Substitutions in an antibody Fv modelled against von Willebrand factor A domain-containing protein 5A

A helix-borne phenylalanine marked the site examined on von Willebrand factor A domain-containing protein 5A from Otophysi. The target sequence may represent a single domain of the protein.

Target sequence: MDPLLQLVSLLQLVSLQKASGCWELNASLAAVFGKTESEVANHRPAQVDGSVWATVLALIWLYACRSDDQVEWQFVAMKAASWIRSQKPEGLSQCVSDGNVLLGGQVTEGMLGI

Starting Fv: VH: QVQLVQSGAEVKKPGSSVKVSCKASGGIFRYDAISWVRQAPGQGLEWMGGIFVFNGITNYAQKFQGRVTITADESTSTAYMELSSLRSEDTAVYYCARGDFIESSDGDYSGWAFGIWGQGTTVTVSS VL: QSALTQPASVSASPGQSITISCTGTSSDISYSYDFSWYQQHPGKAPKLLIFDVSQRPSGVSHRFSGSKSGNTASLTISGLQAEDEADYYCASTSSSGRAVFGTGTKVTVL

Predicted complex (target, then binder):
């Protein structure tokens, strides 16, 4: 990955994070993952809220695709994990599993702090 | 409620080390971020460093880099701060504090802050 | 790096309002990841008053409010009471989790 493109994609993800710690499922976020909004939306598990899905995907992307610069985004990830835990979501295991398939990751709930 | 209980007061000689403990209860320690903050007599609060328990990442204030070591033991829900090469200037009360993302009442915002503090541990360094 | 700058002391009579300033660099205040205020009574541990510049945690009186403008954050105590006599500290936190406290302000209720 081009170092300049790598920096731009991280900055874009961070700029999209809401003050509560979550992300919304939209085209801007999907573009960070190199996906269309439809691709991301169509893979969402049926019982998982859209914001929970988007936020889990952002975490998977950070841990799977950006492990080399973790100090730059550790606080972003912790805020997101804290938000997910506060939502007490159903289907979290399936959410992480399906997110790994979509993004090509192999992260666990434990690695994400959720 | 999360509580942080620190080890008792210590008297140390210059050149020695001190290790202060901070035991957490009432929460899930793995999710804790524990910072250490000291306060010399009549002085202000000074952040020394902290640890994120679940992955062991530590950060230290530049002033203490090389002299401070912060660790966590999940099996006992206890964080530790060890300060080496003690000087008389290190005489202070040492606090542990739990950082967390605190949510606004409507859930629209969360912000990082040190919401829970230990009672403090007095360390006196004298010859 | 350096402690955030606060006035050493502020005093006022009961019922009045006071404002405590906290000045730092743009990275400390304008672009900090987070910003908070703490109250400390003599011999006691600090207590969180304000997080995220202006948010009050549960159980903190609405008499405490926070704001920021440029590289200066402010804590305002309205309706000053005897129990507000204490030391007050601001703190900023970087995106990596590193924190810095202000120099502290002693509030005296006359």
């Amino acid at each position: 990955m081009d170092p300049l493109l790598q920096l731009v994609s991280l900055l874009q993800l961070v700029s999209l994070q809401k003050a509560s710690g979550c992300w919304e499922l939209n085209a801007s976020l999907a573009a960070v993952f190199g996906k269309t909004e439809s691709e991301v939306a169509n893979h969402r598990p049926a019982q998982v809220d859209g914001s929970v899905w988007a936020t889990v995907l952002a975490l998977i992307w950070l841990y799977a695709c950006r492990s080399d610069d973790q100090v730059e985004w550790q606080f972003v990830a912790m805020k997101a994990a804290s938000w997910i835990r506060s939502q007490k979501p159903e289907g979290l295991s399936q959410c992480v599993s399906d997110g790994n398939v979509l993004l090509g990751g192999q992260v666990t709930e434990g690695m994400l702090g959720i | 409620q999360v509580q942080l209980v620190q080890s008792g007061a210590e008297v140390k000689k210059p050149g020695s080390s001190v290790k202060v403990s901070c035991k957490a209860s009432g929460g899930i320690f793995r999710y804790d971020a524990i910072s250490w903050v000291r306060q010399a007599p009549g002085q202000g609060l000074e952040w020394m460093g902290g640890i994120f328990v679940f992955n062991g990442i530590t950060n230290y204030a530049q002033k203490f880099q090389g002299r401070v070591t912060i660790t966590a033991d999940e099996s006992t829900s206890t964080a530790y701060m060890e300060l080496s090469s003690l000087r008389s200037e290190d005489t202070a009360v040492y606090y542990c504090a739990r950082g967390d993302f605190i949510e606004s009442s409507d859930g629209d915002y969360s912000g990082w802050a040190f919401g829970i503090w230990g009672q403090g541990t007095t360390v006196t360094v004298s010859s | 790096q350096s402690a955030l700058t606060q006035p050493a002391s502020v005093s006022a009579s009961p019922g009045q309002s006071i404002t405590i300033s906290c000045t730092g660099t743009s990275s400390d205040i304008s672009y900090s990841y987070d910003f908070s205020w703490y109250q400390q009574h003599p011999g006691k541990a600090p207590k969180l008053l304000i997080f995220d510049v202006s948010q009050r945690p549960s159980g903190v009186s609405h008499r405490f409010s926070g704001s920021k403008s440029g590289n200066t954050a402010s804590l305002t105590i309205s309706g000053l009471q005897a129990e507000d006599e204490a030391d007050y500290y601001c703190a900023s936190t970087s995106s990596s989790g590193r924190a810095v406290f202000g120099t502290g302000t002693k509030v005296t209720v006359l």

All structures were computed, and every statement about binding is a prediction from a modelled interface, not a measurement. Binder residues carry H: (heavy chain) or L: (light chain) and are numbered sequentially along each chain; target residues have no prefix.

In the starting model, Phe75 was surrounded by H:Phe52, H:Phe101, H:Trp112, L:Tyr33 and L:Thr93. Each step made one substitution in the reference, the best design up to that point.

1. With L:Ser95Tyr, the predicted hold on the target was neither firmer nor looser than that of the reference. This CDR-L3 residue only grazed Phe75, whether as serine or as tyrosine, so the added ring found no real partner. The starting design remained the reference.

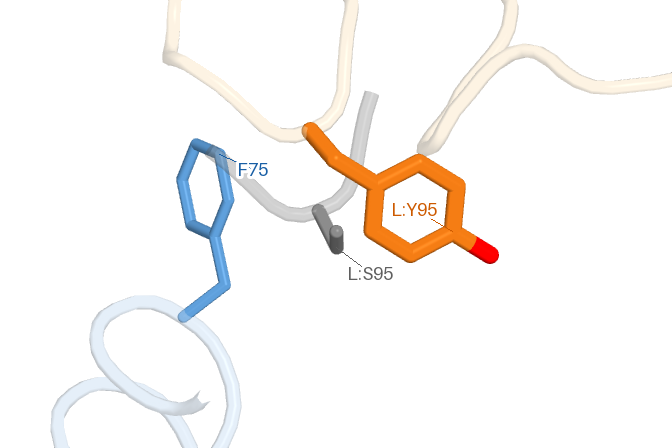
L:Ser95Tyr beside Phe75, with the old side chain in gray, the new one in orange and the target in blue. Each close-up shows one of several predicted models, with close polar atoms joined by dashes; the text counts only contacts that most of the models share.

2. H:Ser105Asp had no appreciable effect on predicted binding and was not kept. Neither residue at this CDR-H3 position made steady contact with the target, leaving the new charge without a partner there. Elsewhere, H:Ser110 gained packing against Ser20.

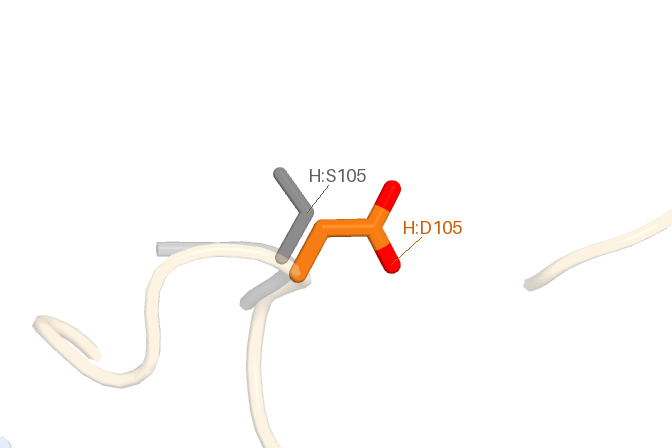
H:Ser105Asp, with no target residue near enough to be drawn.

3. H:Ser110Trp was predicted to be detrimental to binding and was discarded. The CDR-H3 serine had formed backbone hydrogen bonds to Ala19 and Lys79. Tryptophan kept the Lys79 bond and packed against Ser20, Trp83 and Ser86, but lost the main-chain pairing with Ala19. The added surface apparently did not repay the cost of accommodating a large ring.

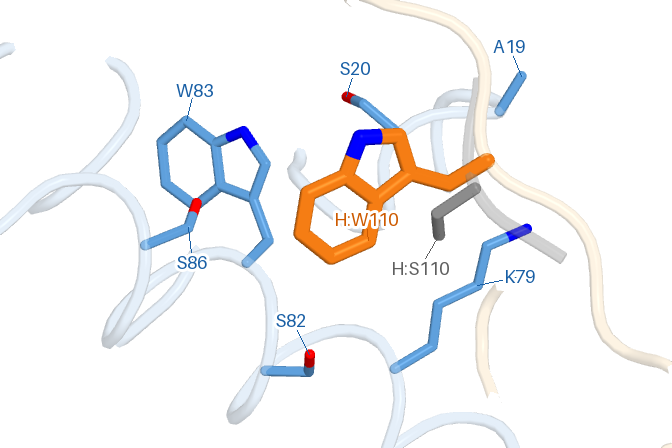
H:Ser110Trp among Ala19, Ser20, Lys79, Ser82, Trp83 and Ser86.

4. With H:Asn55Leu in place, the target was predicted to be engaged about as well as by the reference, which was retained. In CDR-H2, asparagine had brushed Gln70 and Gln74, and leucine did the same while just reaching Tyr63. Small gains elsewhere, including a backbone hydrogen bond from L:Ser96 to Gln74, brought no net advantage.

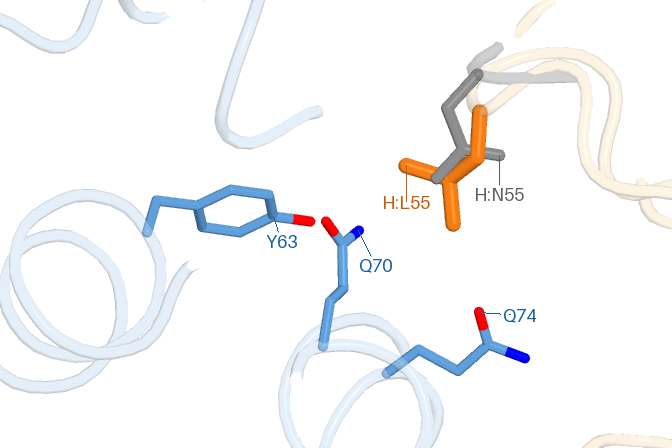
H:Asn55Leu near Tyr63, Gln70 and Gln74.

5. L:Ser94Asp gave a far firmer predicted hold on the target and became the reference. The CDR-L3 residue itself scarcely met Phe75 before or after, so its own contacts did not explain the gain. The heavy-chain contacts changed instead: H:Phe101 left Phe75, Met78 and Lys79, while H:Ala33 packed against Met78 and H:Ile57 against Val71 and Gln74. The aspartate may have acted indirectly, favoring a better seating of the Fv on these helical residues.

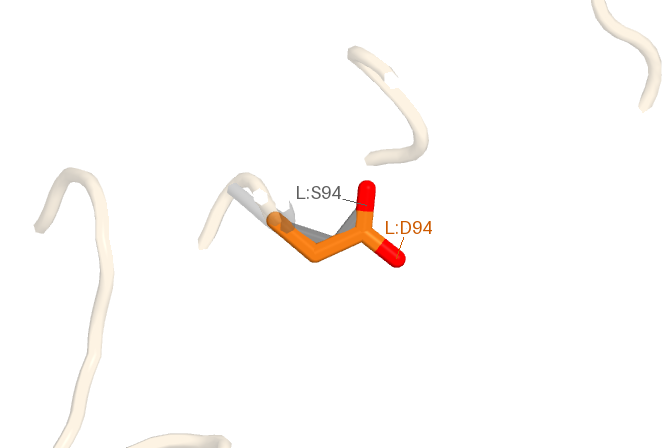
L:Ser94Asp, with the old binder laid onto the new pose and no target residue close enough to be drawn.

6. L:Ser95Leu was strongly unfavorable in the prediction and was dropped. In the new reference, this serine packed against Val14, whereas leucine merely skimmed Val71, Glu72, Phe75 and Val76. The pose shifted, H:Ala33 lost Met78, H:Phe54 lost Met111 and Gly113, and H:Phe101 returned to its starting partners. Position 95 had tolerated tyrosine before L:Ser94Asp but now seemed short of room.

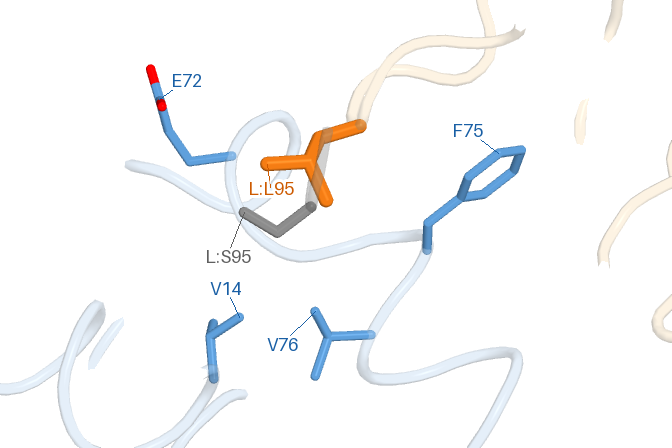
L:Ser95Leu near Val14, Glu72, Phe75 and Val76.

7. L:Asp52Val was predicted to be highly detrimental and was not kept. The CDR-L2 aspartate had only grazed Ala19, and valine made no steady contact. However, L:Tyr33 lost its packing on Val14 and its hydrogen bond to Gln17, and H:Trp112 exchanged Ser82 for Phe75. The aspartate may have helped to position CDR-L1 in a way that a branched, nonpolar side chain could not.

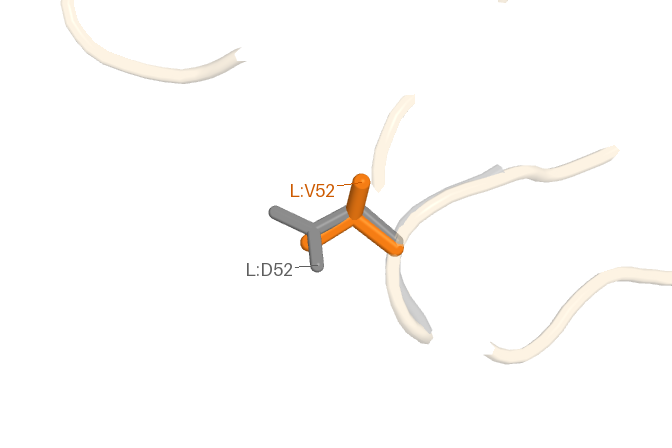
L:Asp52Val, with the old binder laid onto the new pose and no target residue within drawing range.

8. With L:Arg98Thr, modelled engagement matched that of the reference, which stayed unchanged. Threonine gave up the salt bridge from CDR-L3 to Glu72, while L:Ser95 gained a hydrogen bond to the Glu72 backbone and H:Tyr109 packed against Ala19. Either these gains offset the loss or the ion pair had contributed little, as is common for solvent-exposed charges.

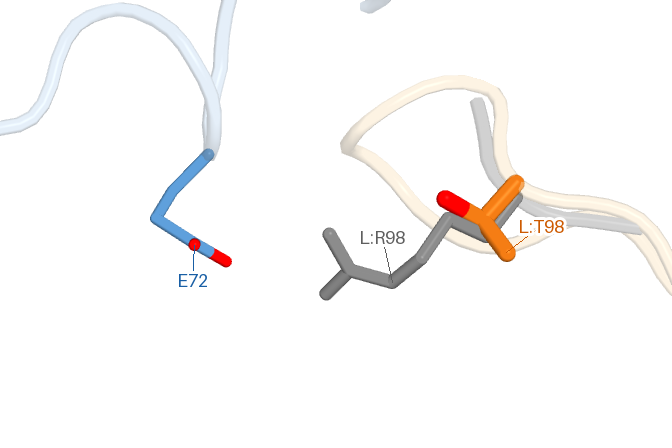
L:Arg98Thr near Glu72.

9. L:Gly97Val loosened the predicted hold on the target and was discarded. Valine packed against Gln74 and Phe75, where the CDR-L3 glycine had only brushed Phe75, but the pose shifted. H:Ala33 lost Met78, H:Phe52 lost Phe75 and H:Asn55 lost its hydrogen bond to Gln74. New hydrogen bonds from CDR-H1 to the backbone of Gly110 and Ile114 apparently did not compensate for this displacement.

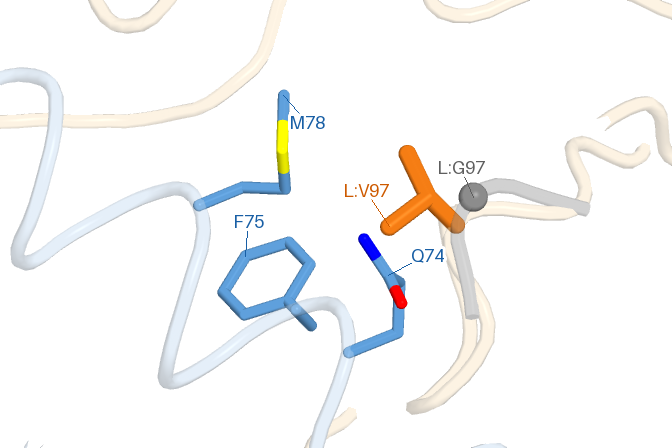
L:Gly97Val beside Gln74, Phe75 and Met78, with the old binder laid onto the new pose.

10. L:Ser95Lys was unfavorable for predicted binding and was not carried forward. Lysine packed against Val14 just as serine had, so the contacts offered no clear cause. Together with the leucine result, this suggested that the position preferred a small residue once L:Asp94 was present.

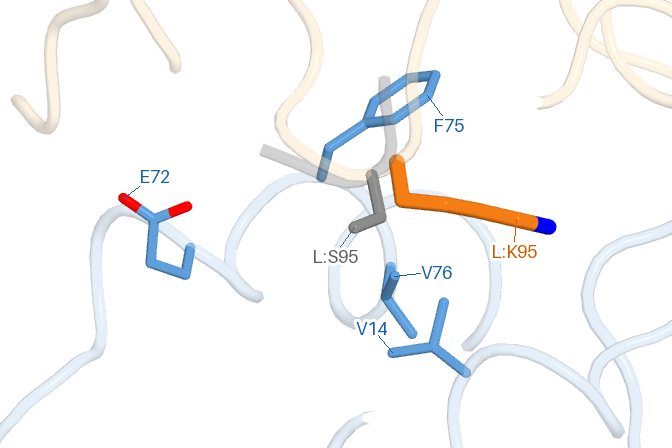
L:Ser95Lys near Val14, Glu72, Phe75 and Val76.

11. H:Phe54Asn was predicted to be detrimental and was dropped. The CDR-H2 ring had lain against Met111, Leu112 and Gly113 near the target's C-terminus, while asparagine made only glancing contact with Gln74. L:Asp34 also lost its packing on Phe75. A short polar amide was probably a poor replacement on this hydrophobic patch.

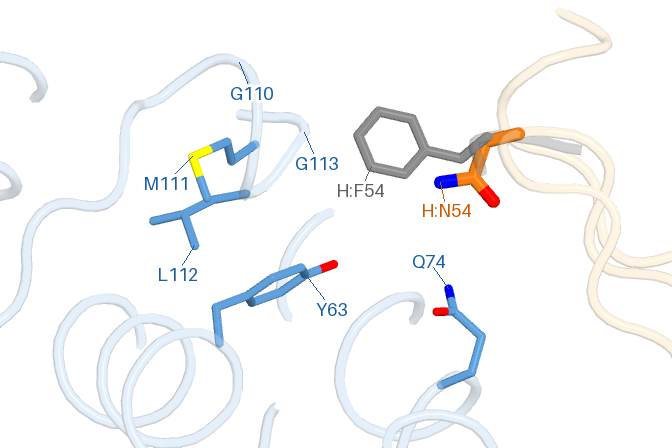
H:Phe54Asn with Tyr63, Gln74 and the stretch from Gly110 to Gly113.

12. With H:Ser110Ala, the target was predicted to be engaged as well as by the reference, which was retained. Alanine preserved the packing against Ser20 and added a main-chain hydrogen bond to it. The serine hydroxyl therefore appeared dispensable.

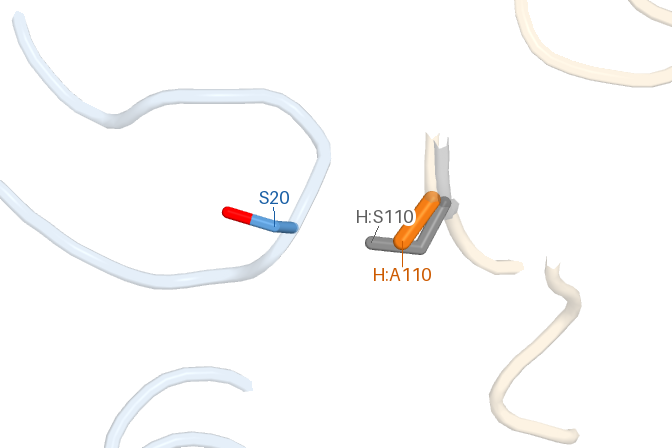
H:Ser110Ala beside Ser20.

13. H:Ser110Arg made the predicted hold far looser and was discarded. Serine had packed only against Ser20, whereas arginine also reached Lys79, Ser82 and Trp83 and formed hydrogen bonds with Ala19, Ser20, Lys79, Ser82 and Ser86. Meanwhile H:Ala33 lost Met78, H:Ile57 traded Val71 and Gln74 for Gln70, and H:Phe101 returned to Phe75. As with tryptophan, bulk seemed costly despite richer local contacts, and a positive charge beside Lys79 may have added to the penalty.

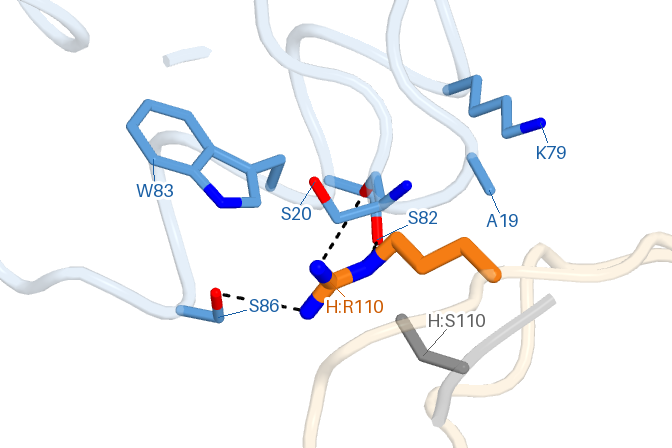
H:Ser110Arg among Ala19, Ser20, Lys79, Ser82, Trp83 and Ser86, with the old binder laid onto the new pose.

14. H:Tyr31Asn was strongly unfavorable in the prediction and was not kept. The CDR-H1 tyrosine had packed against Arg85, a residue whose long, flat-ended side chain suits an aromatic ring. Asparagine only skimmed Met78 and Gly113. The pose shifted, H:Phe54, H:Ile57 and H:Trp112 each lost contacts, and H:Phe101 resumed its starting ones, suggesting that the tyrosine had anchored this edge of the interface.

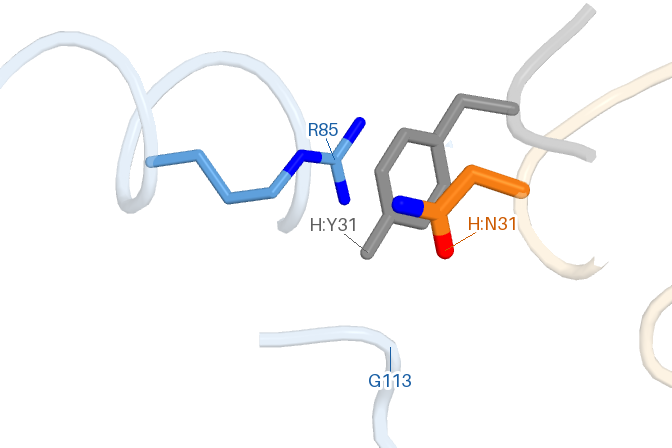
H:Tyr31Asn near Arg85 and Gly113.

15. H:Gly111Val was predicted to be highly detrimental and was dropped. The CDR-H3 glycine had grazed Ala19, and valine had no steady partner. Neighboring H:Trp112 lost Lys79 and Ser82, H:Phe54 lost Met111, and H:Phe101 moved back onto Phe75 and Met78. Glycine may have allowed a loop conformation that was closed to a β-branched residue.

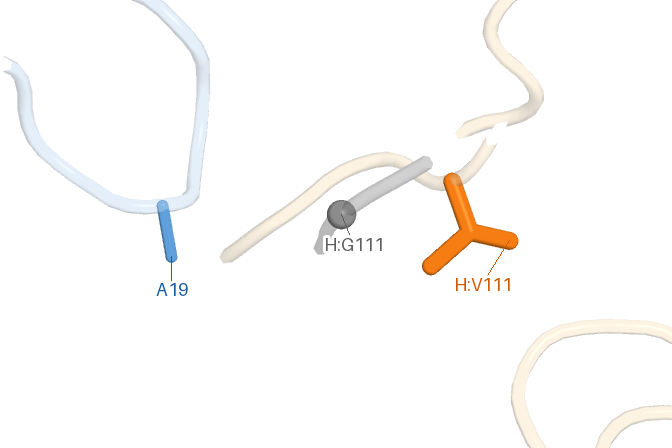
H:Gly111Val near Ala19.

16. With H:Gly99Trp, the target was predicted to be engaged better than by the reference, and this variant replaced it. Glycine at the base of CDR-H3 had made no steady contact, whereas tryptophan packed against Phe75. H:Ile57 gained Gln70, and L:Asp34 gave up its packing on Phe75. The indole probably filled available space and gave the target's ring a better-matched neighbor than a carboxylate.

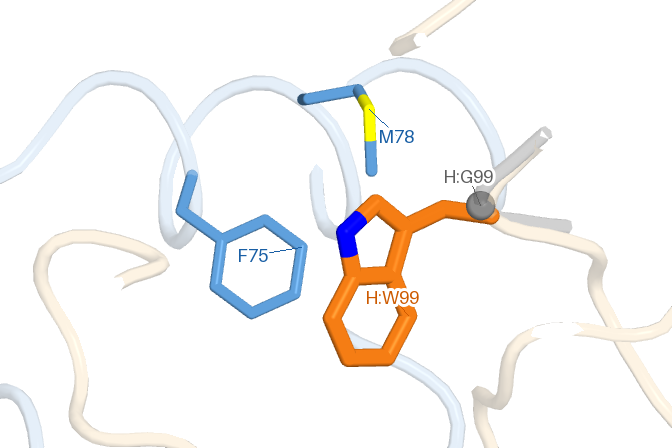
H:Gly99Trp beside Phe75 and Met78.

17. H:Phe101Ser left the predicted hold neither firmer nor looser and was not adopted. The phenylalanine had by then packed only against Ser20, and serine made no steady contact. H:Tyr109 gained packing on Ala19 and H:Ser110 a main-chain hydrogen bond with Ser20. In this arrangement the ring appeared to be peripheral.

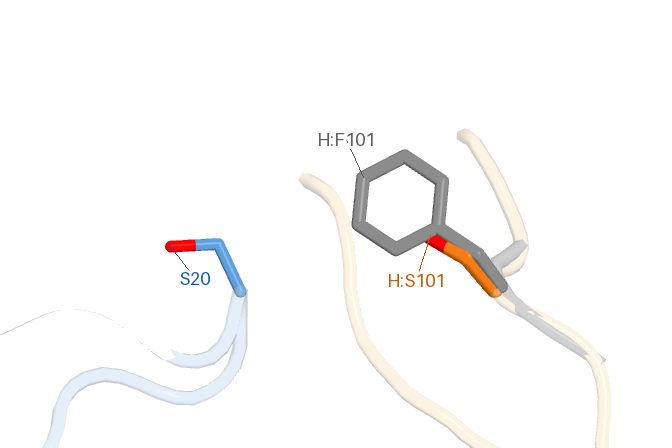
H:Phe101Ser near Ser20.

The best design carried L:Ser94Asp and H:Gly99Trp. It was predicted to bind far better than the starting Fv, with a confidently modelled interface.

Final Fv: VH: QVQLVQSGAEVKKPGSSVKVSCKASGGIFRYDAISWVRQAPGQGLEWMGGIFVFNGITNYAQKFQGRVTITADESTSTAYMELSSLRSEDTAVYYCARWDFIESSDGDYSGWAFGIWGQGTTVTVSS VL: QSALTQPASVSASPGQSITISCTGTSSDISYSYDFSWYQQHPGKAPKLLIFDVSQRPSGVSHRFSGSKSGNTASLTISGLQAEDEADYYCASTDSSGRAVFGTGTKVTVL

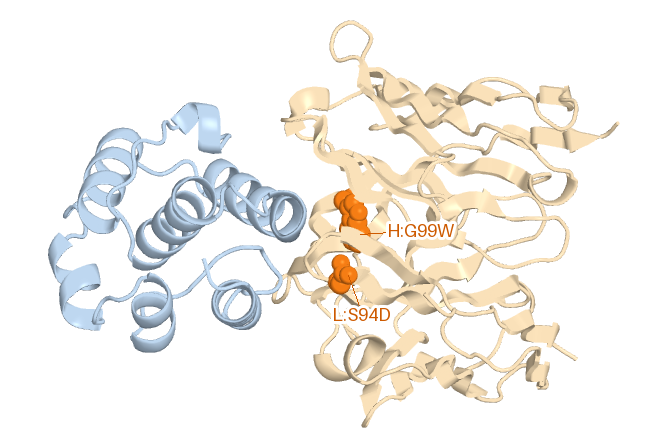
The final complex, with the target in pale blue, the binder in pale orange and the side chains that differ from the start as orange spheres.

Overall, the predictions favored an aromatic enclosure of Phe75 by H:Phe52, H:Trp99 and L:Tyr33, with L:Thr93 alongside. Met78 took nonpolar packing from H:Ala33, H:Phe52 and H:Trp112, and Lys79 paired with the acidic L:Asp34. Further out, aromatic rings were preferred over asparagine at H:31, against Arg85, and at H:54, against Met111 to Gly113. H:Asn55 and H:Ile57 met Gln74, and L:Tyr33 hydrogen-bonded to Gln17. Aspartate was favored at L:94 and L:52, probably for indirect reasons, while the Glu72 salt bridge and the ring at H:101 were dispensable.

The predictions also favored small residues where the loops approached the target: serine or alanine at H:110, glycine at H:111 and L:97, and serine at L:95 once L:Asp94 was present. They argued against bulk at these positions even when it added local contacts, and against substitutions that drew H:Phe101 back onto Phe75 at the expense of the surrounding heavy-chain packing.